# Shaping a nanobody against a Pseudomonas DUF4354 family protein

The target is a DUF4354 family protein from Pseudomonas: MKRNIVYASMLCVFCTAVHANEPVEALILYSTEKGQGAIWAEKQSAYFKEFDAVLINAGKKSVDLSKVCYKLYDASGNSYKLDTVDGKITAGSLDPGESVEGFYQFTSASEDVYKANLVKVLGDCK

The starting nanobody, numbered sequentially along its chain: DVQLVESGGGLVQPGGSLRLSCAASGRTDSSKYIGWFRQAPGKEREFIGAIRRSDGNTYYAVSEKGRFTISRDNSKNTLYLQMNSLRPEDTAVYYCAAFSSDRYIFREQIVDYWGQGTLVTVSS

Backbone model:
């Protein structure tokens, strides 16, 4: 059975999308938990979890970091929204073979965020 | 005490750009961060981004990622907010803010000093 036929068809469609940008799969992200807690305010409170990040461009082209986003997941597959992000990992360009360190913080209305420990870097921040 | 004065607000068309300035004076080294918030009509003040004074590191609210950039001119003690690709929902009063909280969630409740604000109107 020839694998080439299926890959050629998928590659042609994907190549059209990739003409714009393809850097997310080339990025390696390491996250280290730094802390968690709550902020209490008069009208609203939030629970947070925060991480140090190391982002590495393992690809062959520079990555525009303004086009990527970060999302936190728990073991059940629930996701948590990014609240605050280090400017070093969300702006500018990351050249092939380079790395950058940063920080990000995720929030939730519930303590469920404390159990989440998987951060992913994504393209098209849907 | 810290005094903050914003400038550069005005009327701009959708898709346009605008740069806001914040002149800081007084005991500016008493605050760990200096940054920007905004308040649209009928909404809470929301964080845009900040610079940590000690190392110049920047932090952004994710909602403004990619369109807004914060920078600082240390020689003039001035903070800038560059806003690109402006949209009608960016219409708000923009505030410069100074704060020293050890917390990593930047909300209006942690702000020690506010500027008076500068109005940005994005309208076709």
């Amino acid at each position: 059975m020839k694998r080439n036929i299926v890959y050629a068809s998928m590659l042609c469609v994907f190549c059209t999308a990739v003409h714009a940008n393809e850097p997310v799969e080339a990025l390696i992200l390491y996250s280290t938990e730094k802390g968690q807690g709550a902020i209490w305010a008069e009208k609203q409170s939030a629970y947070f979890k925060e991480f140090d990040a190391v982002l590495i461009n393992a690809g062959k082209k520079s990555v525009d970091l303004s086009k990527v986003c970060y999302k936190l997941y728990d073991a059940s597959g629930n996701s948590y929204k990014l609240d605050t992000v280090d400017g070093k990992i969300t702006a500018g360009s990351l050249d092939p073979g380079e790395s950058v360190e940063g920080f990000y913080q995720f929030t939730s209305a519930s303590e469920d965020v404390y159990k989440a420990n998987l951060v992913k870097v994504l393209g098209d921040c849907k | 005490d810290v005094q903050l004065v914003e400038s550069g607000g005005g009327l701009v068309q959708p898709g346009g750009s605008l740069r806001l300035s914040c002149a800081a004076s007084g005991r500016t080294d008493s605050s760990k961060y200096i940054g920007w918030f905004r308040q649209a009509p009928g909404k809470e003040r929301e964080f845009i981004g900040a610079i940590r004074r000690s190392d110049g590191n920047t932090y952004y609210a994710v909602s403004e990622k990619g369109r807004f950039t914060i920078s600082r001119d240390n020689s003039k003690n001035t903070l800038y907010l560059q806003m690109n690709s402006l949209r009608p929902e960016d219409t708000a009063v923009y505030y410069c803010a100074a704060f020293s909280s050890d917390r990593y969630i930047f909300r209006e409740q942690i702000v020690d000093y506010w500027g008076q604000g500068t109005l940005v109107t994005v309208s076709s």

All structures and binding effects described here are computed predictions rather than measurements.

## 1. Tyr59Trp

What does a larger ring do in place of the binder's Tyr59, a CDR2 residue resting against target Asp86 and Phe103? The variant ranks far worse than the starting design, which is kept. No reliable binding pose emerges, so the new contacts are unknown. Tryptophan may be too bulky for the space tyrosine fills.

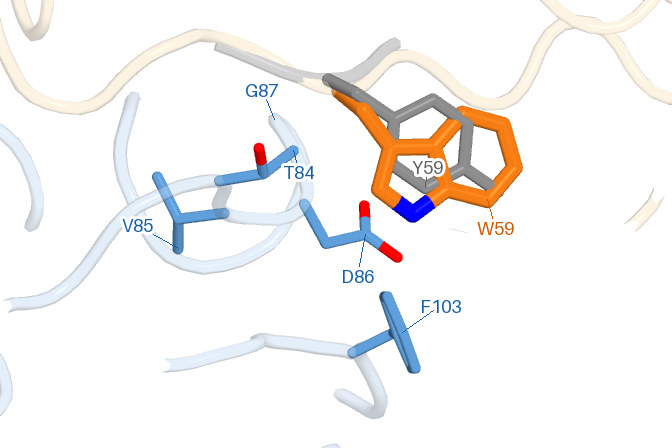
Tyr59Trp near target Asp86 and Phe103, with the old side chain in gray, the new one in orange and target residues in blue. Here and below, any dashes link polar atoms that lie close in one sampled model; the description keeps to bonds found in a majority of the models.

## 2. Tyr59Trp + Ile105Tyr

What if the same tryptophan comes with tyrosine in place of CDR3's Ile105, which touches target Ile39, Phe48 and Gln105? The pair is computed to be unfavorable relative to the start. Neither ring can be placed with confidence. Both replacements add bulk where the chains already meet, so crowding is a plausible cause.

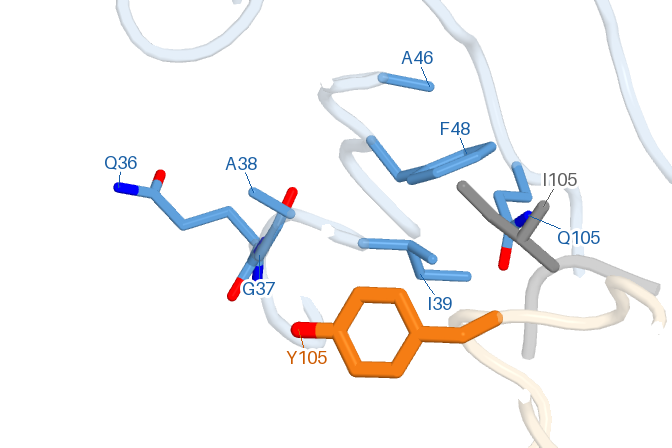
Ile105Tyr beside target Ile39, Phe48 and Gln105.

## 3. Asn57Glu + Thr58Glu

The binder's Asn57 hydrogen-bonds to target Asp86 and Lys88, while its Thr58 pairs backbone to backbone with target Gly87. How do two glutamates fare here? They are predicted to diminish binding sharply, and the complex has no dependable arrangement. Repulsion from target Asp86 may outweigh any attraction to Lys88.

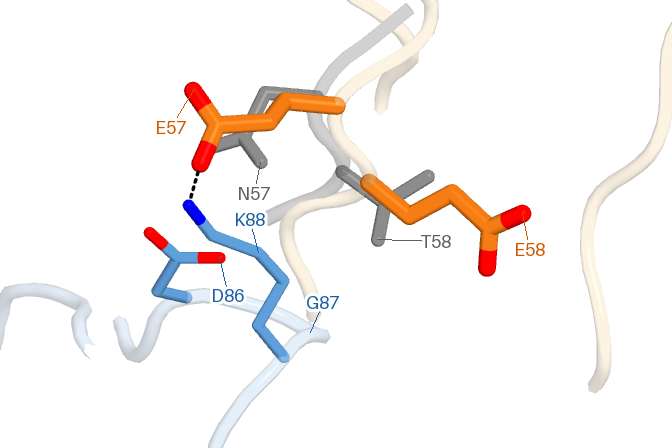
Asn57Glu + Thr58Glu with target Asp86, Gly87 and Lys88.

## 4. Asn57Val + Tyr59Val

What happens when valines replace the binder's Asn57 and Tyr59, which together engage target Asp86, Lys88 and Phe103? The modelled interface deteriorates greatly from the start, leaving the nanobody's position uncertain. Valine has neither asparagine's hydrogen-bonding amide nor tyrosine's broad ring, and either loss could matter.

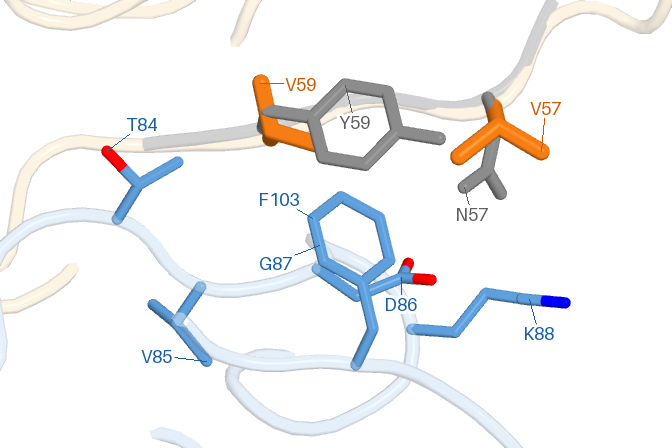
Asn57Val + Tyr59Val near target Asp86, Lys88 and Phe103.

## 5. Asn57Ile + Tyr59Asp

Can isoleucine and aspartate take over from the same two binder residues, both partners of target Asp86? This variant ranks worse, and the starting design stays. Its contacts cannot be read reliably, but isoleucine offers no side-chain hydrogen bonds, and aspartate would probably put a like charge beside Asp86.

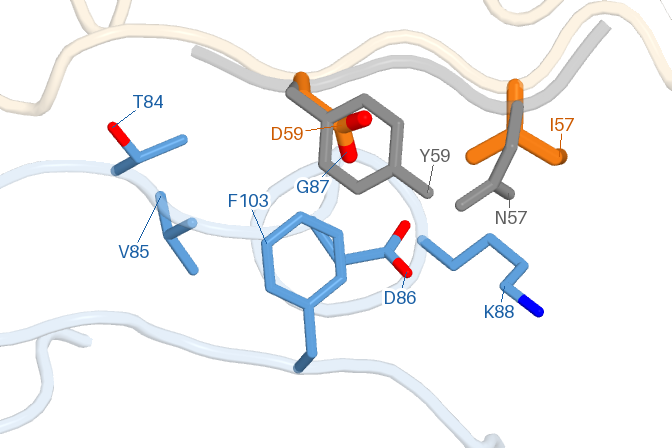
Asn57Ile + Tyr59Asp alongside target Asp86, Lys88 and Phe103.

## 6. Tyr59Gln + Arg107Glu

CDR3's Arg107 forms a salt bridge with target Asp83. What comes of reversing its charge while glutamine replaces the Tyr59 ring lying on target Asp86 and Phe103? The combination is computed to be strongly unfavorable against the start, with no convincing pose. Charge repulsion and lost ring packing are both plausible, and this variant cannot separate them.

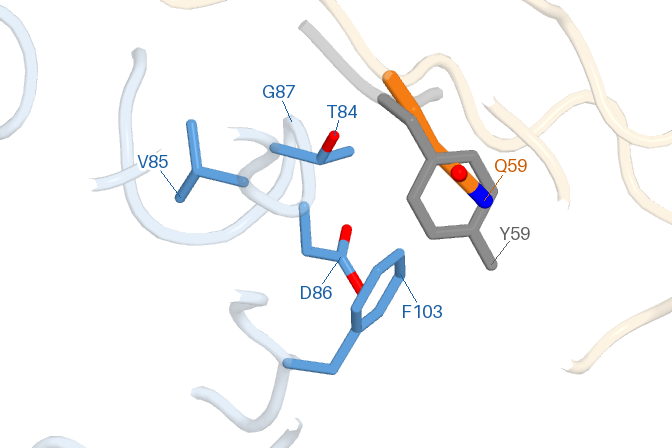
Tyr59Gln with target Thr84 through Gly87 and Phe103.

## 7. Lys32Tyr + Gln109Gly

Lys32 in CDR1 has no lasting contact with the target, while Gln109 in CDR3 leans on target Ala41. How do tyrosine and glycine compare? The variant ranks better and becomes the best design so far, so both replacements carry forward.

Neither new residue touches the target consistently, so their contacts do not explain the gain. An effect on loop shape is possible, but neither replacement can take the credit alone.

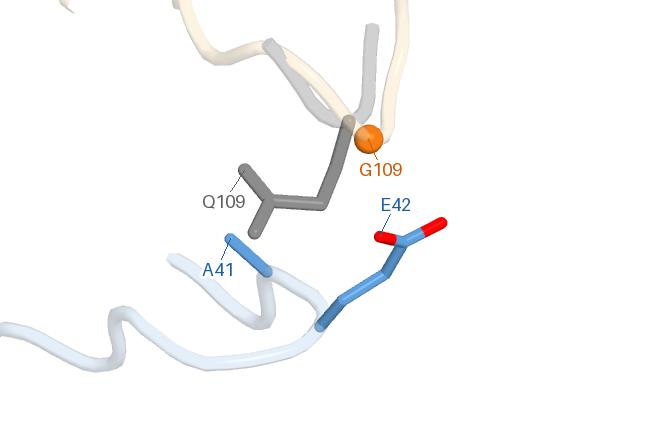
Gln109Gly next to target Ala41 and Glu42.

## 8. Tyr104Trp + Gly109Pro

The binder's Tyr104 lies against target Phe103 and hydrogen-bonds through its backbone to target Gln105, whereas Gly109 has no regular partner. What follows from enlarging one and stiffening the other? The modelled interface deteriorates markedly from the best design so far. With no trustworthy pose, the cause is a guess: tryptophan may crowd the surface, or proline may restrict how CDR3 bends.

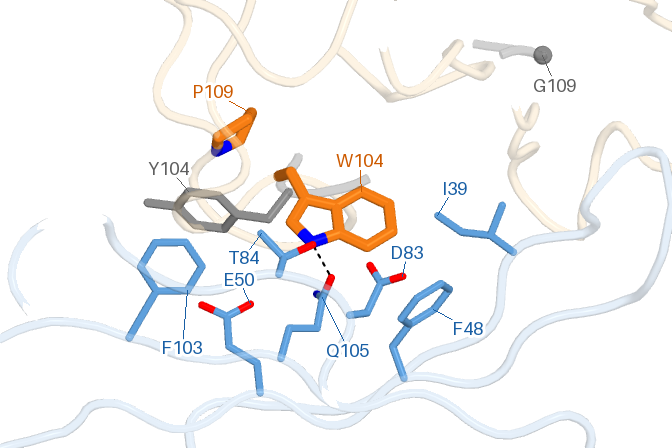
Tyr104Trp + Gly109Pro with target residues including Glu50, Phe103 and Gln105.

## 9. Tyr59Asn + Phe106Tyr

Do more polar side chains suit the binder's Tyr59, on target Asp86 and Phe103, and its Phe106, on target Thr84? Together they are predicted to diminish binding greatly, and both are dropped. The new contacts are unresolved. Losing the ring at 59 could be enough, though the added hydroxyl at 106 may contribute.

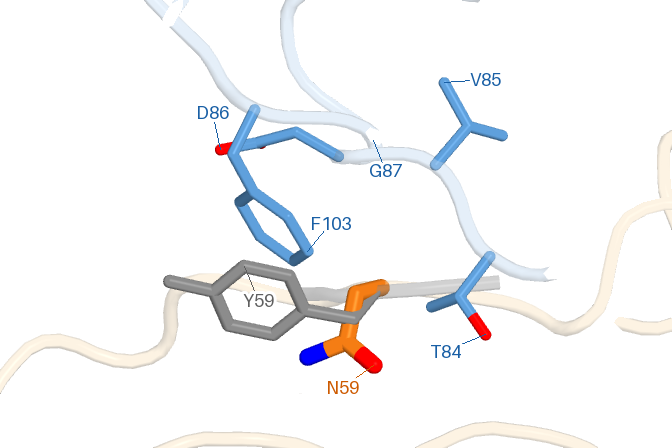
Tyr59Asn near target Thr84, Asp86 and Phe103.

## 10. Arg107Ser

In the best design so far, Arg107 rests on target Ile39 as well as pairing with target Asp83. What does a small, neutral serine do here? It ranks far worse, and the nanobody finds no well-defined placement. Serine lacks both the charge and the reach of arginine, so this single replacement suggests that arginine's contacts help anchor CDR3.

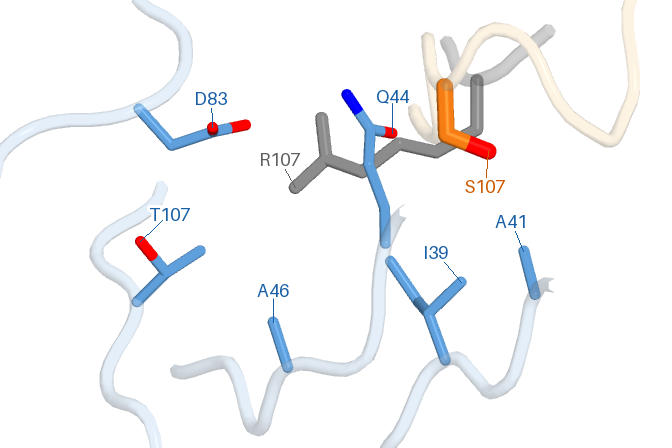
Arg107Ser with target Ile39, Asp83 and nearby residues.

## 11. Arg107Lys

Can lysine, also long and positive, stand in for the binder's Arg107 at target Ile39 and Asp83? The replacement is computed to be unfavorable, so arginine stays. Lys107 keeps the salt bridge to Asp83 but lies against target Glu42 instead of Ile39. Charge appears to be only part of the job, with arginine's flat guanidinium group perhaps better able to pair and pack at once.

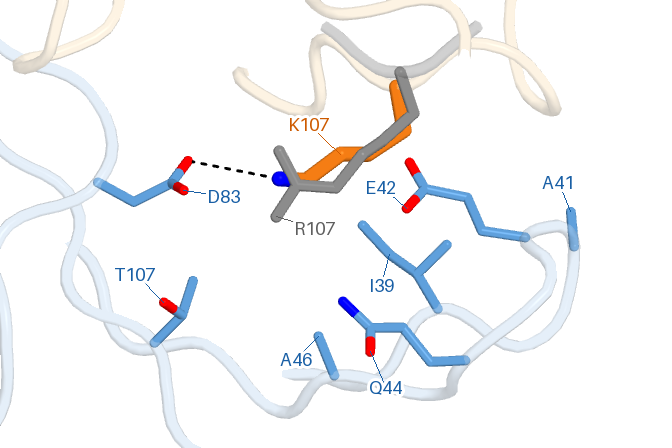
Arg107Lys among target Ile39, Glu42 and Asp83.

## 12. Asn57Gly + Phe106Asn

What is the effect of trimming the binder's Asn57, partner to target Asp86 and Lys88, while asparagine replaces its Phe106 on target Thr84? The variant ranks far worse than the best design so far and yields no credible bound geometry. Likely costs include lost hydrogen bonds, a looser CDR2 and less nonpolar surface against Thr84.

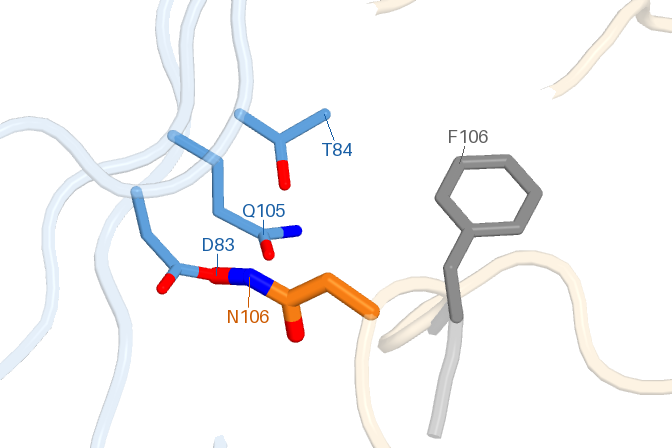
Phe106Asn beside target Asp83, Thr84 and Gln105.

## 13. Ile110Thr

Ile110 in CDR3 makes no persistent contact with the target. What happens when it becomes threonine? The modelled interface improves, making this the best design so far, and Thr110 carries forward.

Threonine has no steady target partner either, but elsewhere the binder's framework Glu44 gains a salt bridge with target Lys43. A smaller, more polar residue might shift how the loop and framework sit, though that link is only an inference.

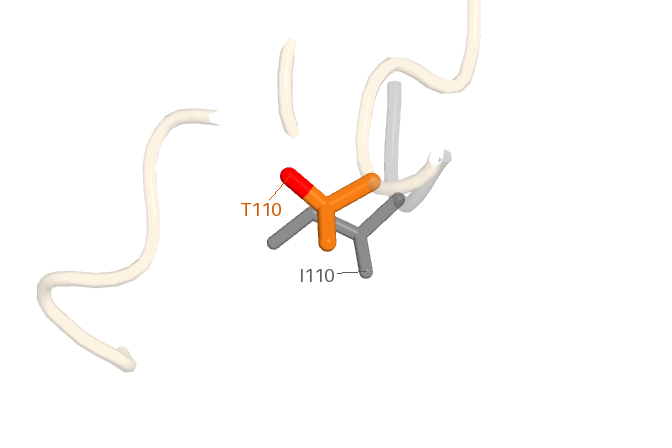
Ile110Thr, with no target residue close enough to be drawn.

## 14. Tyr104Pro + Ile105Thr

The binder's Tyr104 still meets target Phe103 and Gln105, and its Ile105 now touches just Ile39. How do proline and threonine serve in their places? They are computed to be highly unfavorable and are not kept. The pose is too uncertain to show contacts, but removing an aromatic ring and adding a hydroxyl probably weakens packing on this largely nonpolar patch.

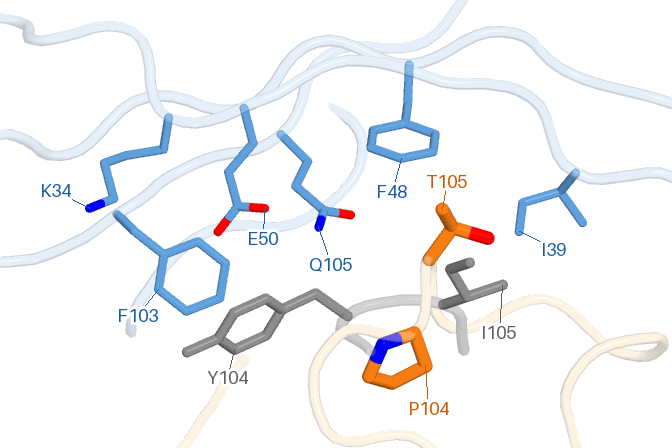
Tyr104Pro + Ile105Thr with target Ile39, Phe48, Phe103 and Gln105.

## 15. Ile105His + Arg107Asn

The binder's Ile105 and Arg107 both contact target Ile39, and the arginine also pairs with target Asp83. What do histidine and asparagine make of this site? The pair is predicted to diminish binding substantially compared with the best design so far. No clear docking arrangement remains. Asparagine cannot form the salt bridge, and histidine may be a poorer match for the aliphatic Ile39.

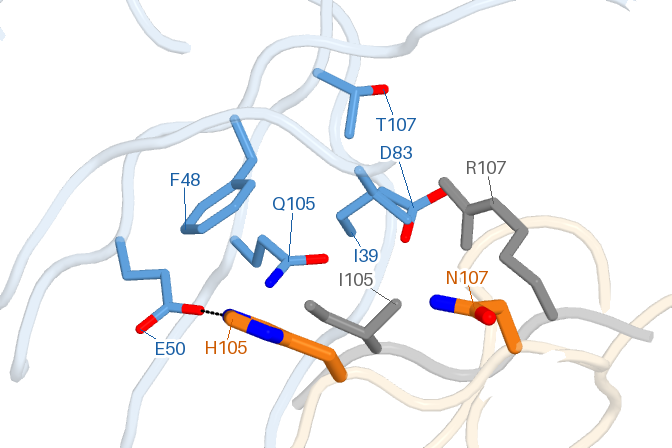
Ile105His + Arg107Asn near target Ile39, Phe48 and Asp83.

## 16. Tyr104Pro + Ile105Val

What if proline again replaces the binder's Tyr104 at target Phe103 and Gln105, while valine replaces its Ile105 at target Ile39? The variant ranks worse, leaving the best design so far unchanged.

Pro104 retains the Phe103 contact and the backbone hydrogen bond to Gln105, and Val105 touches target Ile39 and Phe48. The binder's Lys65 also comes to rest on target Ser66, while its Arg103 gains packing with Phe48 and a salt bridge with target Glu50. These added contacts do not make up the difference. Still, the setback is smaller than with Tyr104Pro + Ile105Thr, and since valine and threonine are similar in shape, position 105 seems to prefer a nonpolar side chain.

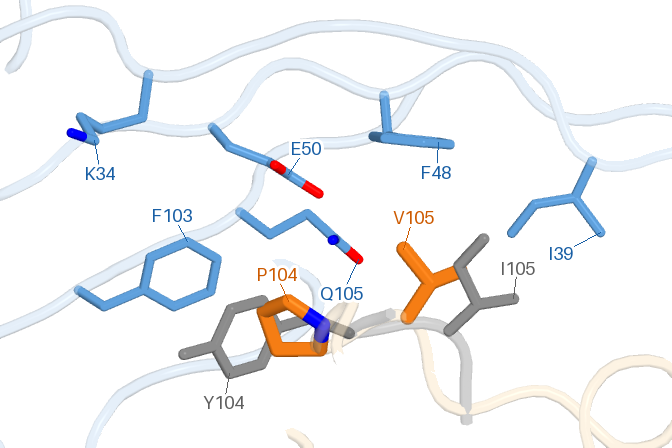
Tyr104Pro + Ile105Val with target Ile39, Phe48, Glu50, Phe103 and Gln105.

## What this target wants from a binder

The best design overall is variant 13, carrying Lys32Tyr + Gln109Gly + Ile110Thr: DVQLVESGGGLVQPGGSLRLSCAASGRTDSSYYIGWFRQAPGKEREFIGAIRRSDGNTYYAVSEKGRFTISRDNSKNTLYLQMNSLRPEDTAVYYCAAFSSDRYIFREGTVDYWGQGTLVTVSS

It ranks far better than the start, and its interface is predicted with moderate confidence.

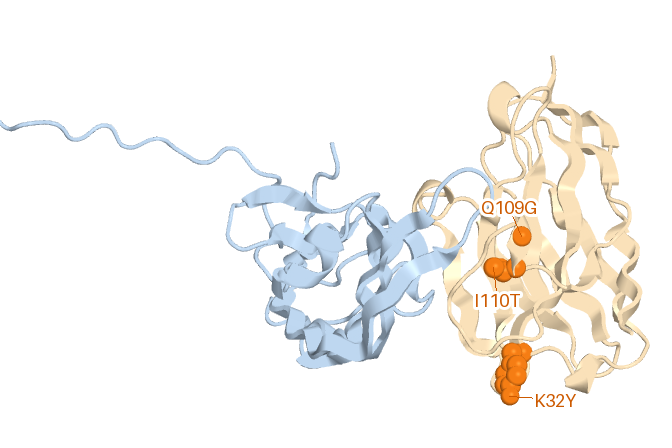
The whole final complex, with the target in pale blue, the binder in pale orange and side chains that differ from the start as orange spheres.

In the modelled complex, the binder's Thr58, Tyr60 and Val62 pair backbone to backbone with target Gly87, Val85 and Asp83. Along this stretch, the predictions favor a neutral amide at binder position 57 to hydrogen-bond with target Asp86 and Lys88, and tyrosine at 59 against target Asp86 and Phe103.

In CDR3, they favor tyrosine at 104 on target Phe103, an aliphatic residue at 105 on Ile39, phenylalanine at 106 on Thr84, and arginine at 107 reaching both Asp83 and Ile39. Of these interface positions, only 59 and 107 are probed by single replacements, so the other preferences are less certain. Away from direct contact, the predictions favor Tyr32 together with Gly109, and threonine at 110.

They argue against acidic residues facing target Asp83 or Asp86, bulkier rings at binder positions 59 and 104, and polar replacements for the side chains that pack against the target.